A surface made largely of alanine, valine and proline gives a binder few side chains to hydrogen-bond with and a good deal of low, nonpolar relief to match. That is the problem at this site on a DUF1330 domain-containing protein from Myxococcota, where a helical stretch runs beside strands bearing valines and tyrosines.

The target sequence is: MSRPRRPHSPLHRSDRRHVGRGGARTMTAYCLWNVRAVHDPAAMADYVAKVPPTVAQFGGEYLVVGGPLEPVEGEWRPDYPVLIRFPSMASARAWYDSPEYGALREQRLRATSGDAVFMDSSGVTEHLAPRPDAPSGRAH

The starting design, a helical minibinder of 74 residues, is: MKELELSKEDIKIIVSEDYEEGLKKLRKLYEQYGLDELFKAVIKAIEEGKGTEMAENDERLPFMIHEFVVEVEQ

A model of the two together, with the target as the first chain:
């Protein structure tokens, strides 16, 4: 399916939504936290005041902070979810492991209980992407 | 010169179930005092509320501030 499509001239406007779709080398990463409990509210308040600039420095964007939540099915009931989008898993990891974030990360870990997972679509791209295989005459 | 001190009534509004009223209160304080004074006042309110019935409000206050900071800085 990676066969060429009819060449359509894209419009040459100053609108810059030019990031390729699907199969990009760098996949957007989504980082999800659930804060289950806050044990040290003052330390958490200090953390949340200082962390957003570090996220922005690495290209991150907050998509969800807390709520509201609407349970739809199943038993999972997050307490306080946070969802951050990064341009790539590499940038998310660079932020997470950075000196700029490091002390804040430790402060959050001492002040709260919760979970975090980073995810992207690299597995889908690697396993389900069209193969540039057989030179069949015309690909669809 | 402009120092902000949050009252218990301010905190109750900020962390109330009426999300929009809480955010509106934060916006007004932000416009009047700036972000730095708002943060100082939040931390002070949390520290002064330790060991009181307001402990639940102490836990929610960081979350309301987090959401607001993301809104104004992002």
């Amino acid at each position: 399916m990676s066969r060429p499509r009819r060449p359509h001239s894209p419009l040459h406007r100053s609108d810059r939504r030019h990031v390729g779709r699907g199969g990009a080398r760098t996949m957007t990463a989504y980082c999800l936290w659930n804060v289950r409990a806050v044990h040290d509210p003052a330390a958490m308040a200090d953390y949340v005041a200082k962390v957003p600039p570090t996220v922005a420095q690495f290209g991150g964007e907050y998509l969800v902070v807390g709520g509201p939540l609407e349970p739809v099915e199943g038993e999972w009931r997050p307490d306080y979810p946070v969802l951050i989008r990064f341009p790539s898993m590499a940038s998310a990891r660079a932020w997470y492991d950075s000196p700029e974030y490091g002390a804040l990360r430790e402060q959050r870990l001492r002040a709260t209980s919760g979970d975090a997972v980073f995810m992207d679509s690299s597995g889908v791209t690697e396993h389900l992407a069209p193969r540039p295989d057989a030179p069949s005459g015309r690909a669809h | 010169m402009k120092e902000l001190e949050l009252s218990k009534e301010d905190i109750k509004i900020i962390v109330s179930e009426d999300y929009e009223e809480g955010l509106k209160k934060l916006r007004k304080l932000y416009e009047q005092y700036g972000l730095d004074e708002l943060f100082k006042a939040v931390i002070k309110a949390i520290e002064e509320g330790k060991g009181t019935e307001m402990a639940e409000n102490d836990e929610r206050l960081p979350f309301m501030i987090h959401e607001f900071v993301v809104e104004v800085e992002q």

Nothing here has been measured; the structures and all effects on binding are computed predictions. Substitutions are always in the binder, and each candidate is built on the current lead and compared with it.

The first candidate carries F39→A in helix 3. The starting design has no reliable placement on the target, so we cannot say what the phenylalanine touches. Predicted affinity improves greatly, and this becomes the current lead. A39 only grazes target A49, so the gain probably comes from removing bulk that kept the binder from seating.

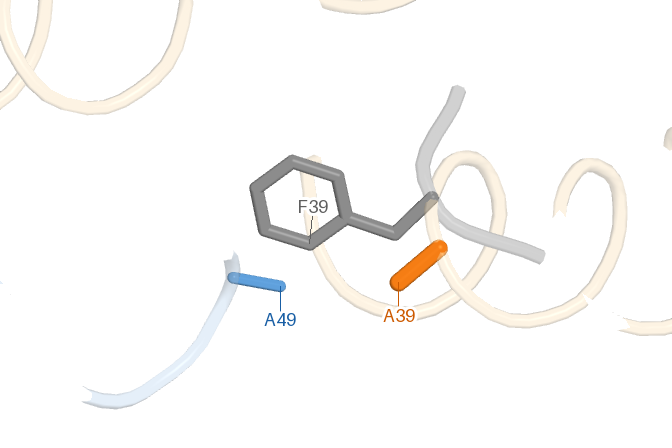
The F39→A substitution near target A49, with the old side chain in gray, the new one in orange and the target residue in blue. Dashes in these pictures mark polar contacts in a single prediction; the discussion ignores those that don't recur across predictions.

Next is H66→F in helix 4, where the histidine rests against target V48 and V65. The modelled effect on binding is positive, and the substitution is kept. Phenylalanine retains both partners and adds target Y62 and V82, suggesting that a nonpolar ring suits this patch between helix and strands. The gain comes even though binder E59 loses its packing and hydrogen bond with target V38, and the backbone of binder F63 loses its hydrogen bond to target Y80.

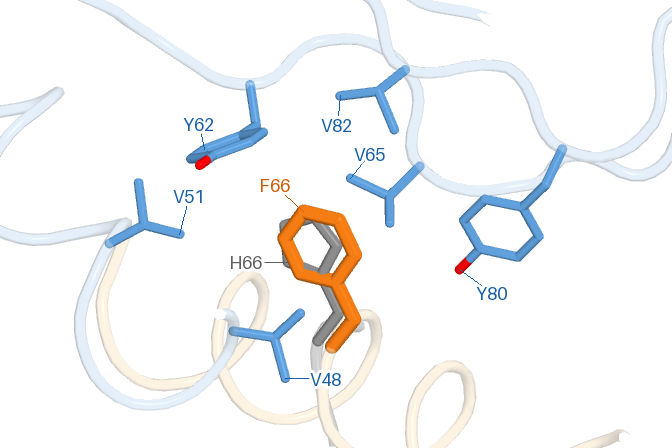
H66→F among target V48, V51, Y62, V65, Y80 and V82.

I43→V shortens a helix 3 residue that lies against target D46. With this change the complex is predicted to strengthen, and valine is carried forward. It touches target A45 as well as D46, perhaps because the smaller branched side chain lets the helices settle closer.

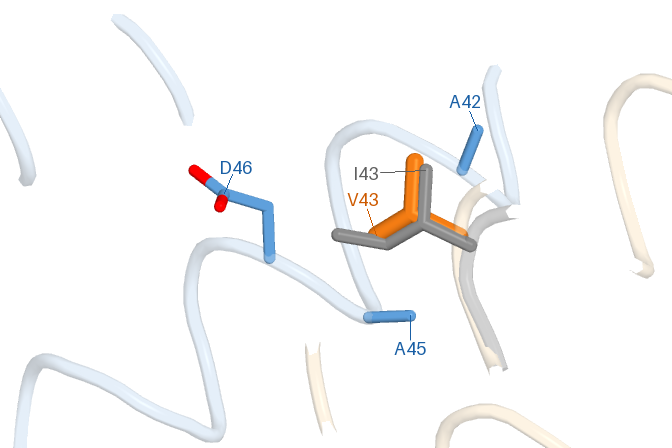
I43→V beside target A42, A45 and D46.

T52→L alters a loop residue with no lasting contact with the target. With leucine in place, the binder is expected to roughly match the current lead, which stays as it is. The leucine finds no steady partner either, and a new contact between binder E67 and target Y80 brings no evident benefit.

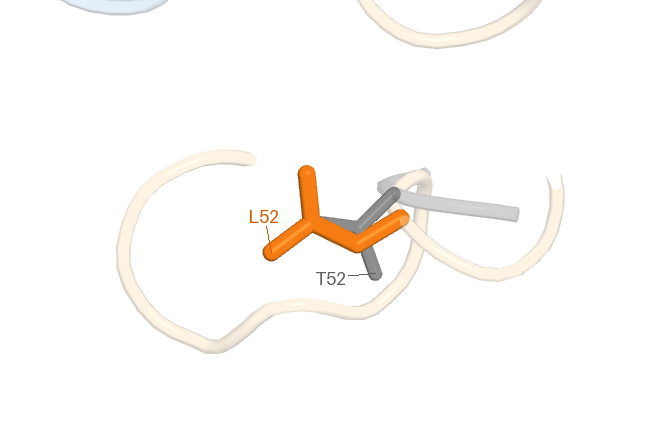
T52→L, with no target residue near enough to draw.

F66→H restores histidine where the phenyl ring meets target V48, Y62, V65 and V82. Predicted affinity is severely compromised, and phenylalanine stays. Histidine reaches the valines but loses Y62, and the return of the hydrogen bond from the binder F63 backbone to target Y80 does not compensate. A smaller, polar ring is probably costly to bury here.

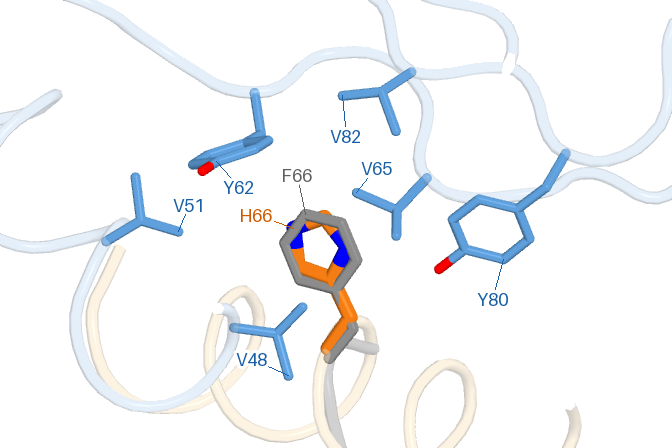
F66→H among target V48, V51, Y62, V65, Y80 and V82.

E67→K reverses a charge on helix 4, where the glutamate leans on target V65 and hydrogen-bonds to target Y80. The computed effect on binding is neutral, so the lead keeps glutamate. Lysine instead hydrogen-bonds to the backbone of target V65, which looks like an even trade of polar contacts.

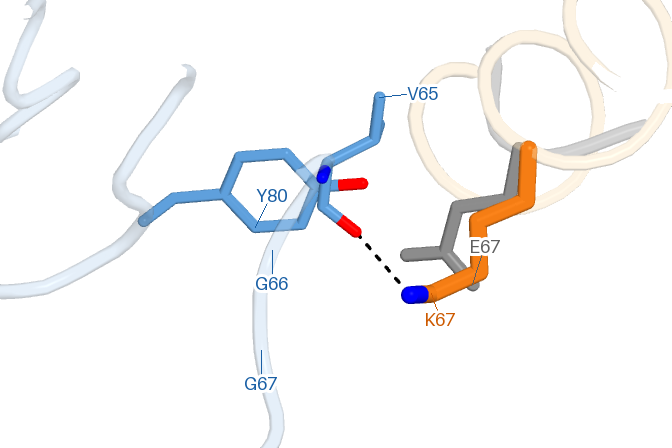
E67→K near target V65, G66, G67 and Y80.

The next candidate combines M54→N/P62→A/E73→N. Binder M54, in a loop, has no regular target partner; on helix 4, P62 sits against target P41, M44 and A45, while E73 just brushes target P53. Owing to the set, the modelled complex strengthens, and all three enter the lead.

N54 remains unengaged, and A62 keeps only target A45. N73 lies against target P52 and P53 and hydrogen-bonds to the P52 backbone. Elsewhere, binder E47 gains target A42, while binder F63 and I65 draw away from target V35 and V48, respectively. Asparagine can donate a hydrogen bond to a carbonyl, as charged glutamate cannot, and alanine may suit the helix better than proline, but no substitution can be credited alone.

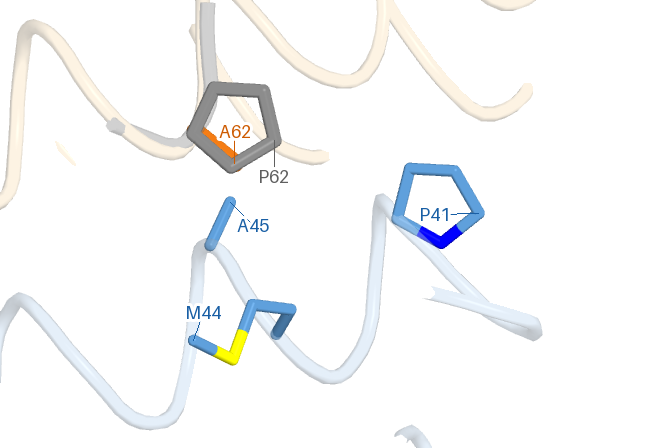
P62→A near target P41, M44 and A45, with the old binder laid onto the new pose.

E59→I/R60→V/F66→V puts three branched side chains on helix 4. In the lead, E59 touches target V38, R60 has no stable partner, and F66 now contacts target V48, Y62, V65, Y80 and V82. With these in place, the binder is predicted to fall far short of the current lead, and the set is dropped.

The pose shifts. I59 adds target P41, but V66 holds only target V48 and V65, and binder V69 and Q74 lose target A49 and E61, respectively. Loss of the ring is a likely cause, though the substitutions are not separated here and β-branched residues may also destabilize the helix.

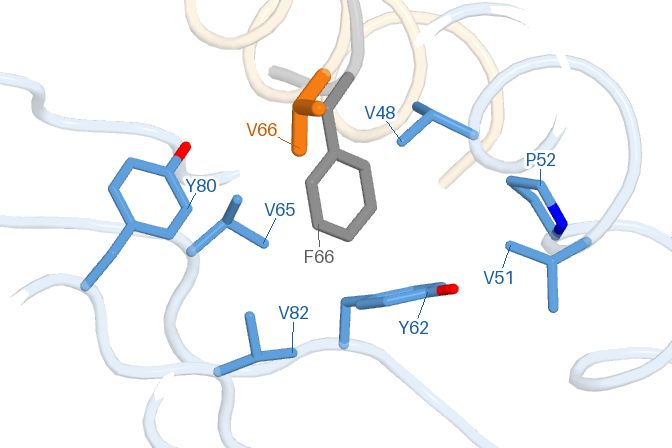
F66→V among target V48, V51, P52, Y62, V65, Y80 and V82.

R60→H changes only the arginine, which makes no persistent contact across the interface. Predicted affinity is essentially unaltered, and the lead stands. Histidine is no more engaged, consistent with a position that contributes little directly. Binder I65 picks up target A45 without apparent effect.

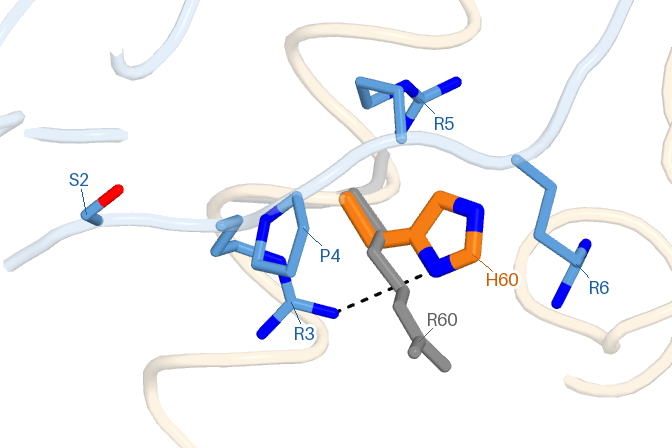
R60→H with target S2, R3, P4, R5 and R6.

E67→K is now tried on the present lead, whose glutamate still touches target V65 and hydrogen-bonds to target Y80. The modelled effect is again neutral, and lysine is not adopted. It makes the same hydrogen bond to the backbone of target V65, while binder I65 gains target A45. Either charge seems acceptable, perhaps because each finds a polar partner.

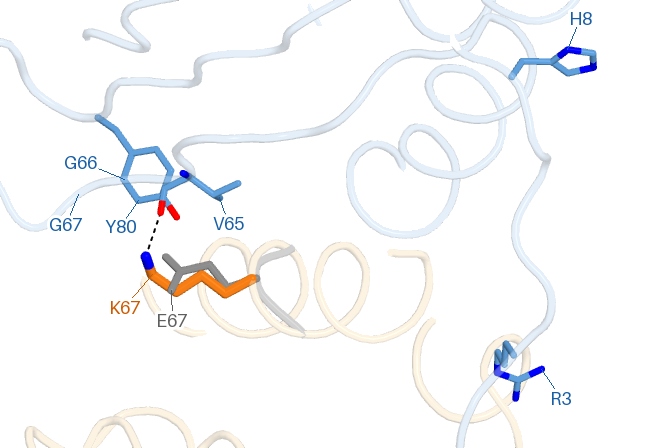
E67→K with target R3, H8, V65, G66, G67 and Y80.

I65→L moves the branch point of a helix 4 side chain that only skims target A45 and V48. The complex is predicted to strengthen as a result, and leucine joins the lead. It packs properly against both residues. Since the volume is unchanged, the likely explanation is shape, possibly helped by leucine's greater preference for helices.

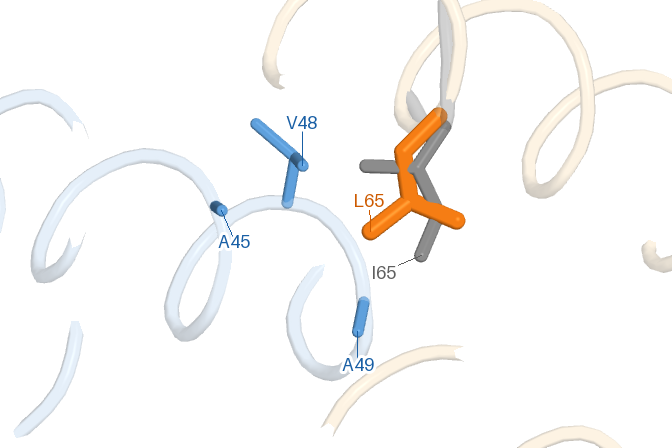
I65→L beside target A45, V48 and A49.

A62→M lengthens a side chain whose only partner is target A45. With methionine in place, the binder is computed to be about level with the current lead, so alanine stays. Methionine spreads over target V38, M44, A45 and V48. The contacts do not explain the lack of gain, although the cost of ordering a flexible chain may offset them.

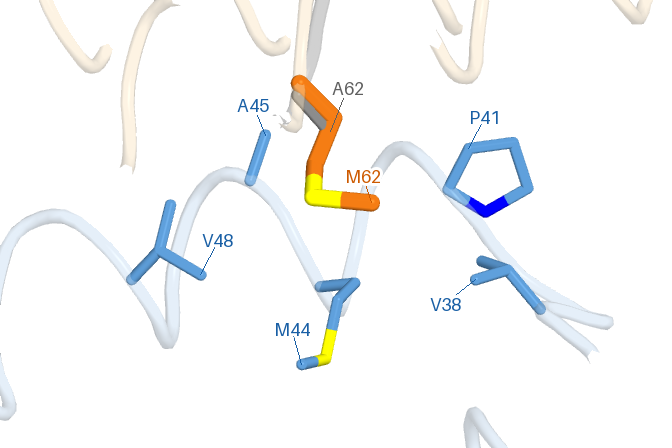
A62→M with target V38, P41, M44, A45 and V48.

F66→Y adds a hydroxyl to the ring lodged among target V48, Y62, V65, Y80 and V82. Expected affinity is about the same, and the lead keeps phenylalanine. Tyrosine exchanges target V82 for V51 and hydrogen-bonds to target Y62. The six-membered ring probably does the same job in both, with the new bond merely repaying the cost of taking the hydroxyl out of water.

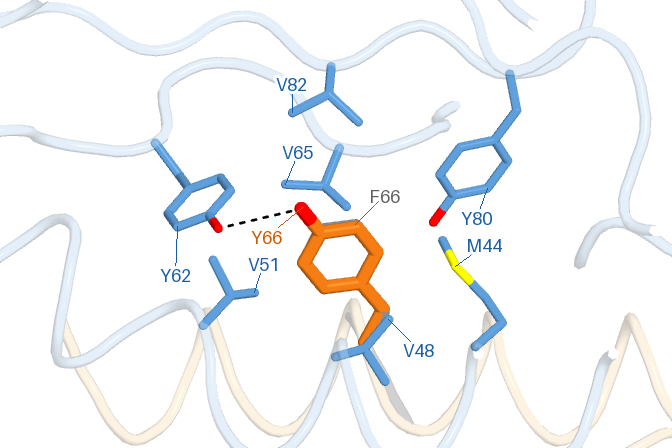
F66→Y among target M44, V48, V51, Y62, V65, Y80 and V82, with the old binder laid onto the new pose.

L65→A trims the leucine that lies on target A45 and V48. The predicted effect on binding is negative, and leucine is retained. Alanine makes only glancing contact with V48. Taken with the isoleucine result, this suggests that the position needs enough reach to sit firmly on the target helix.

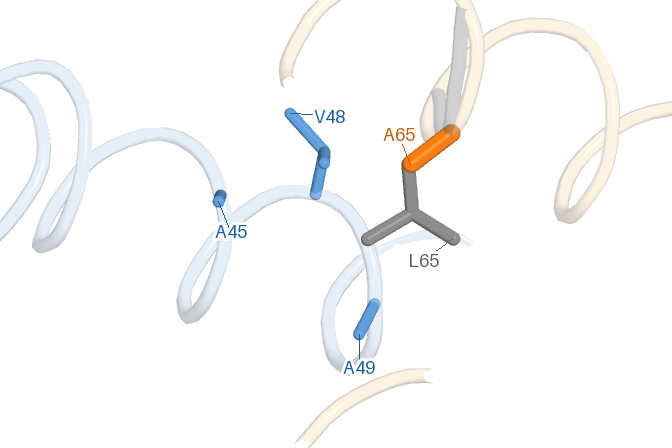
L65→A beside target A45, V48 and A49.

One turn along helix 4, V69→A trims the valine that rests on target A49 and P52. The modelled complex holds about as well as before, and the lead is unchanged. Alanine just brushes target V48, A49 and P52, so the valine's packing appears to add little.

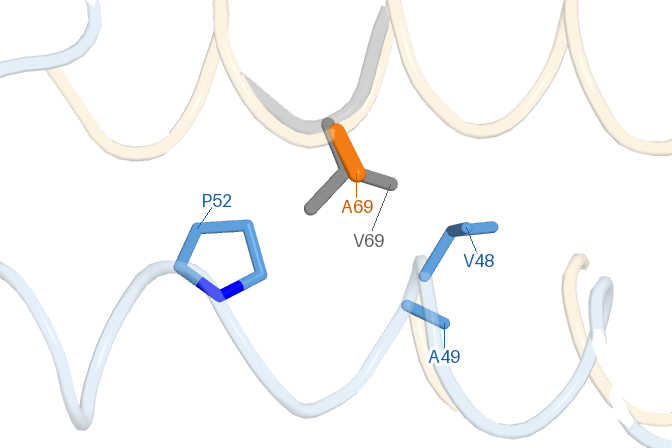
V69→A near target V48, A49 and P52.

F66→I puts an aliphatic side chain in place of the ring that contacts target V48, Y62, V65, Y80 and V82. With isoleucine there, the binder is predicted to underperform the current lead by a wide margin, and the candidate is set aside. Only target V48 and V65 remain in reach, and binder N73 loses both its hydrogen bond to target P52 and its contact with P53. Hydrophobicity alone seems insufficient without the span of the ring.

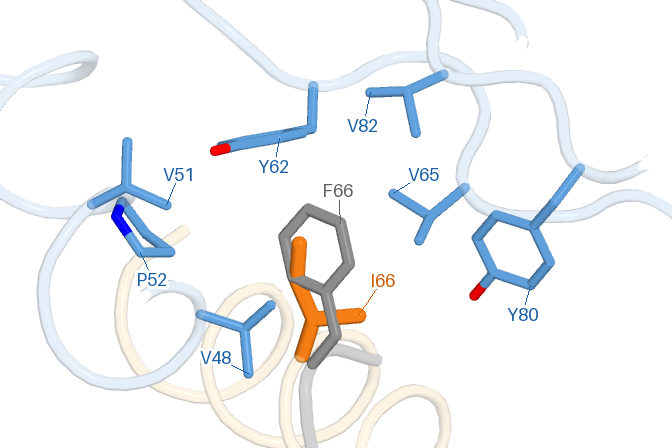
F66→I among target V48, V51, P52, Y62, V65, Y80 and V82.

The best design overall is the lead established by I65→L, carrying F39→A/I43→V/M54→N/P62→A/I65→L/H66→F/E73→N. It is predicted to bind far better than the start, with a confidently modelled interface.

Its sequence is: MKELELSKEDIKIIVSEDYEEGLKKLRKLYEQYGLDELAKAVVKAIEEGKGTENAENDERLAFMLFEFVVEVNQ

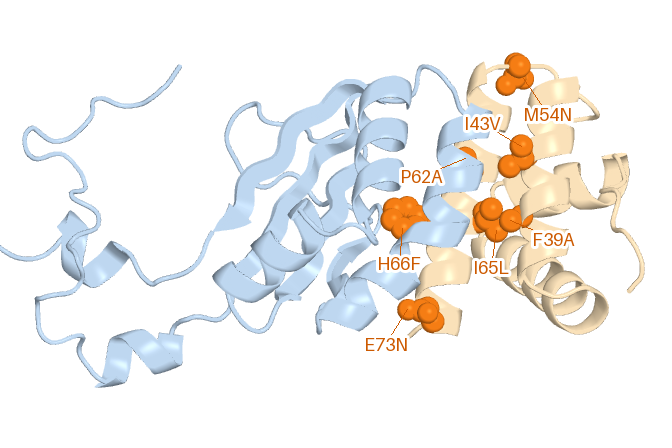
The final complex, with the target in pale blue, the binder in pale orange and side chains that differ from the start as orange spheres.

The predictions favor a binder that lays helix 4 across the target's helical stretch and strands, anchored by phenylalanine or tyrosine at position 66 against target V48, Y62, V65 and Y80. Beside it they prefer leucine at 65, on target A45 and V48. On helix 3 they favor small nonpolar residues, alanine at 39 and valine at 43. Asparagine at 73 offers a hydrogen bond to the backbone of target P52, though its benefit is seen only together with N54 and A62 in the binder. Binder I46, E47, D58, F63, V70 and Q74 also line the interface but are not varied.

There is latitude at binder positions 52, 60, 62, 67 and 69, where the single substitutions tried leave predicted binding about the same. What the predictions disfavor is phenylalanine at 39, isoleucine at 43, alanine or isoleucine at 65, and histidine or a β-branched side chain in place of the six-membered ring at 66.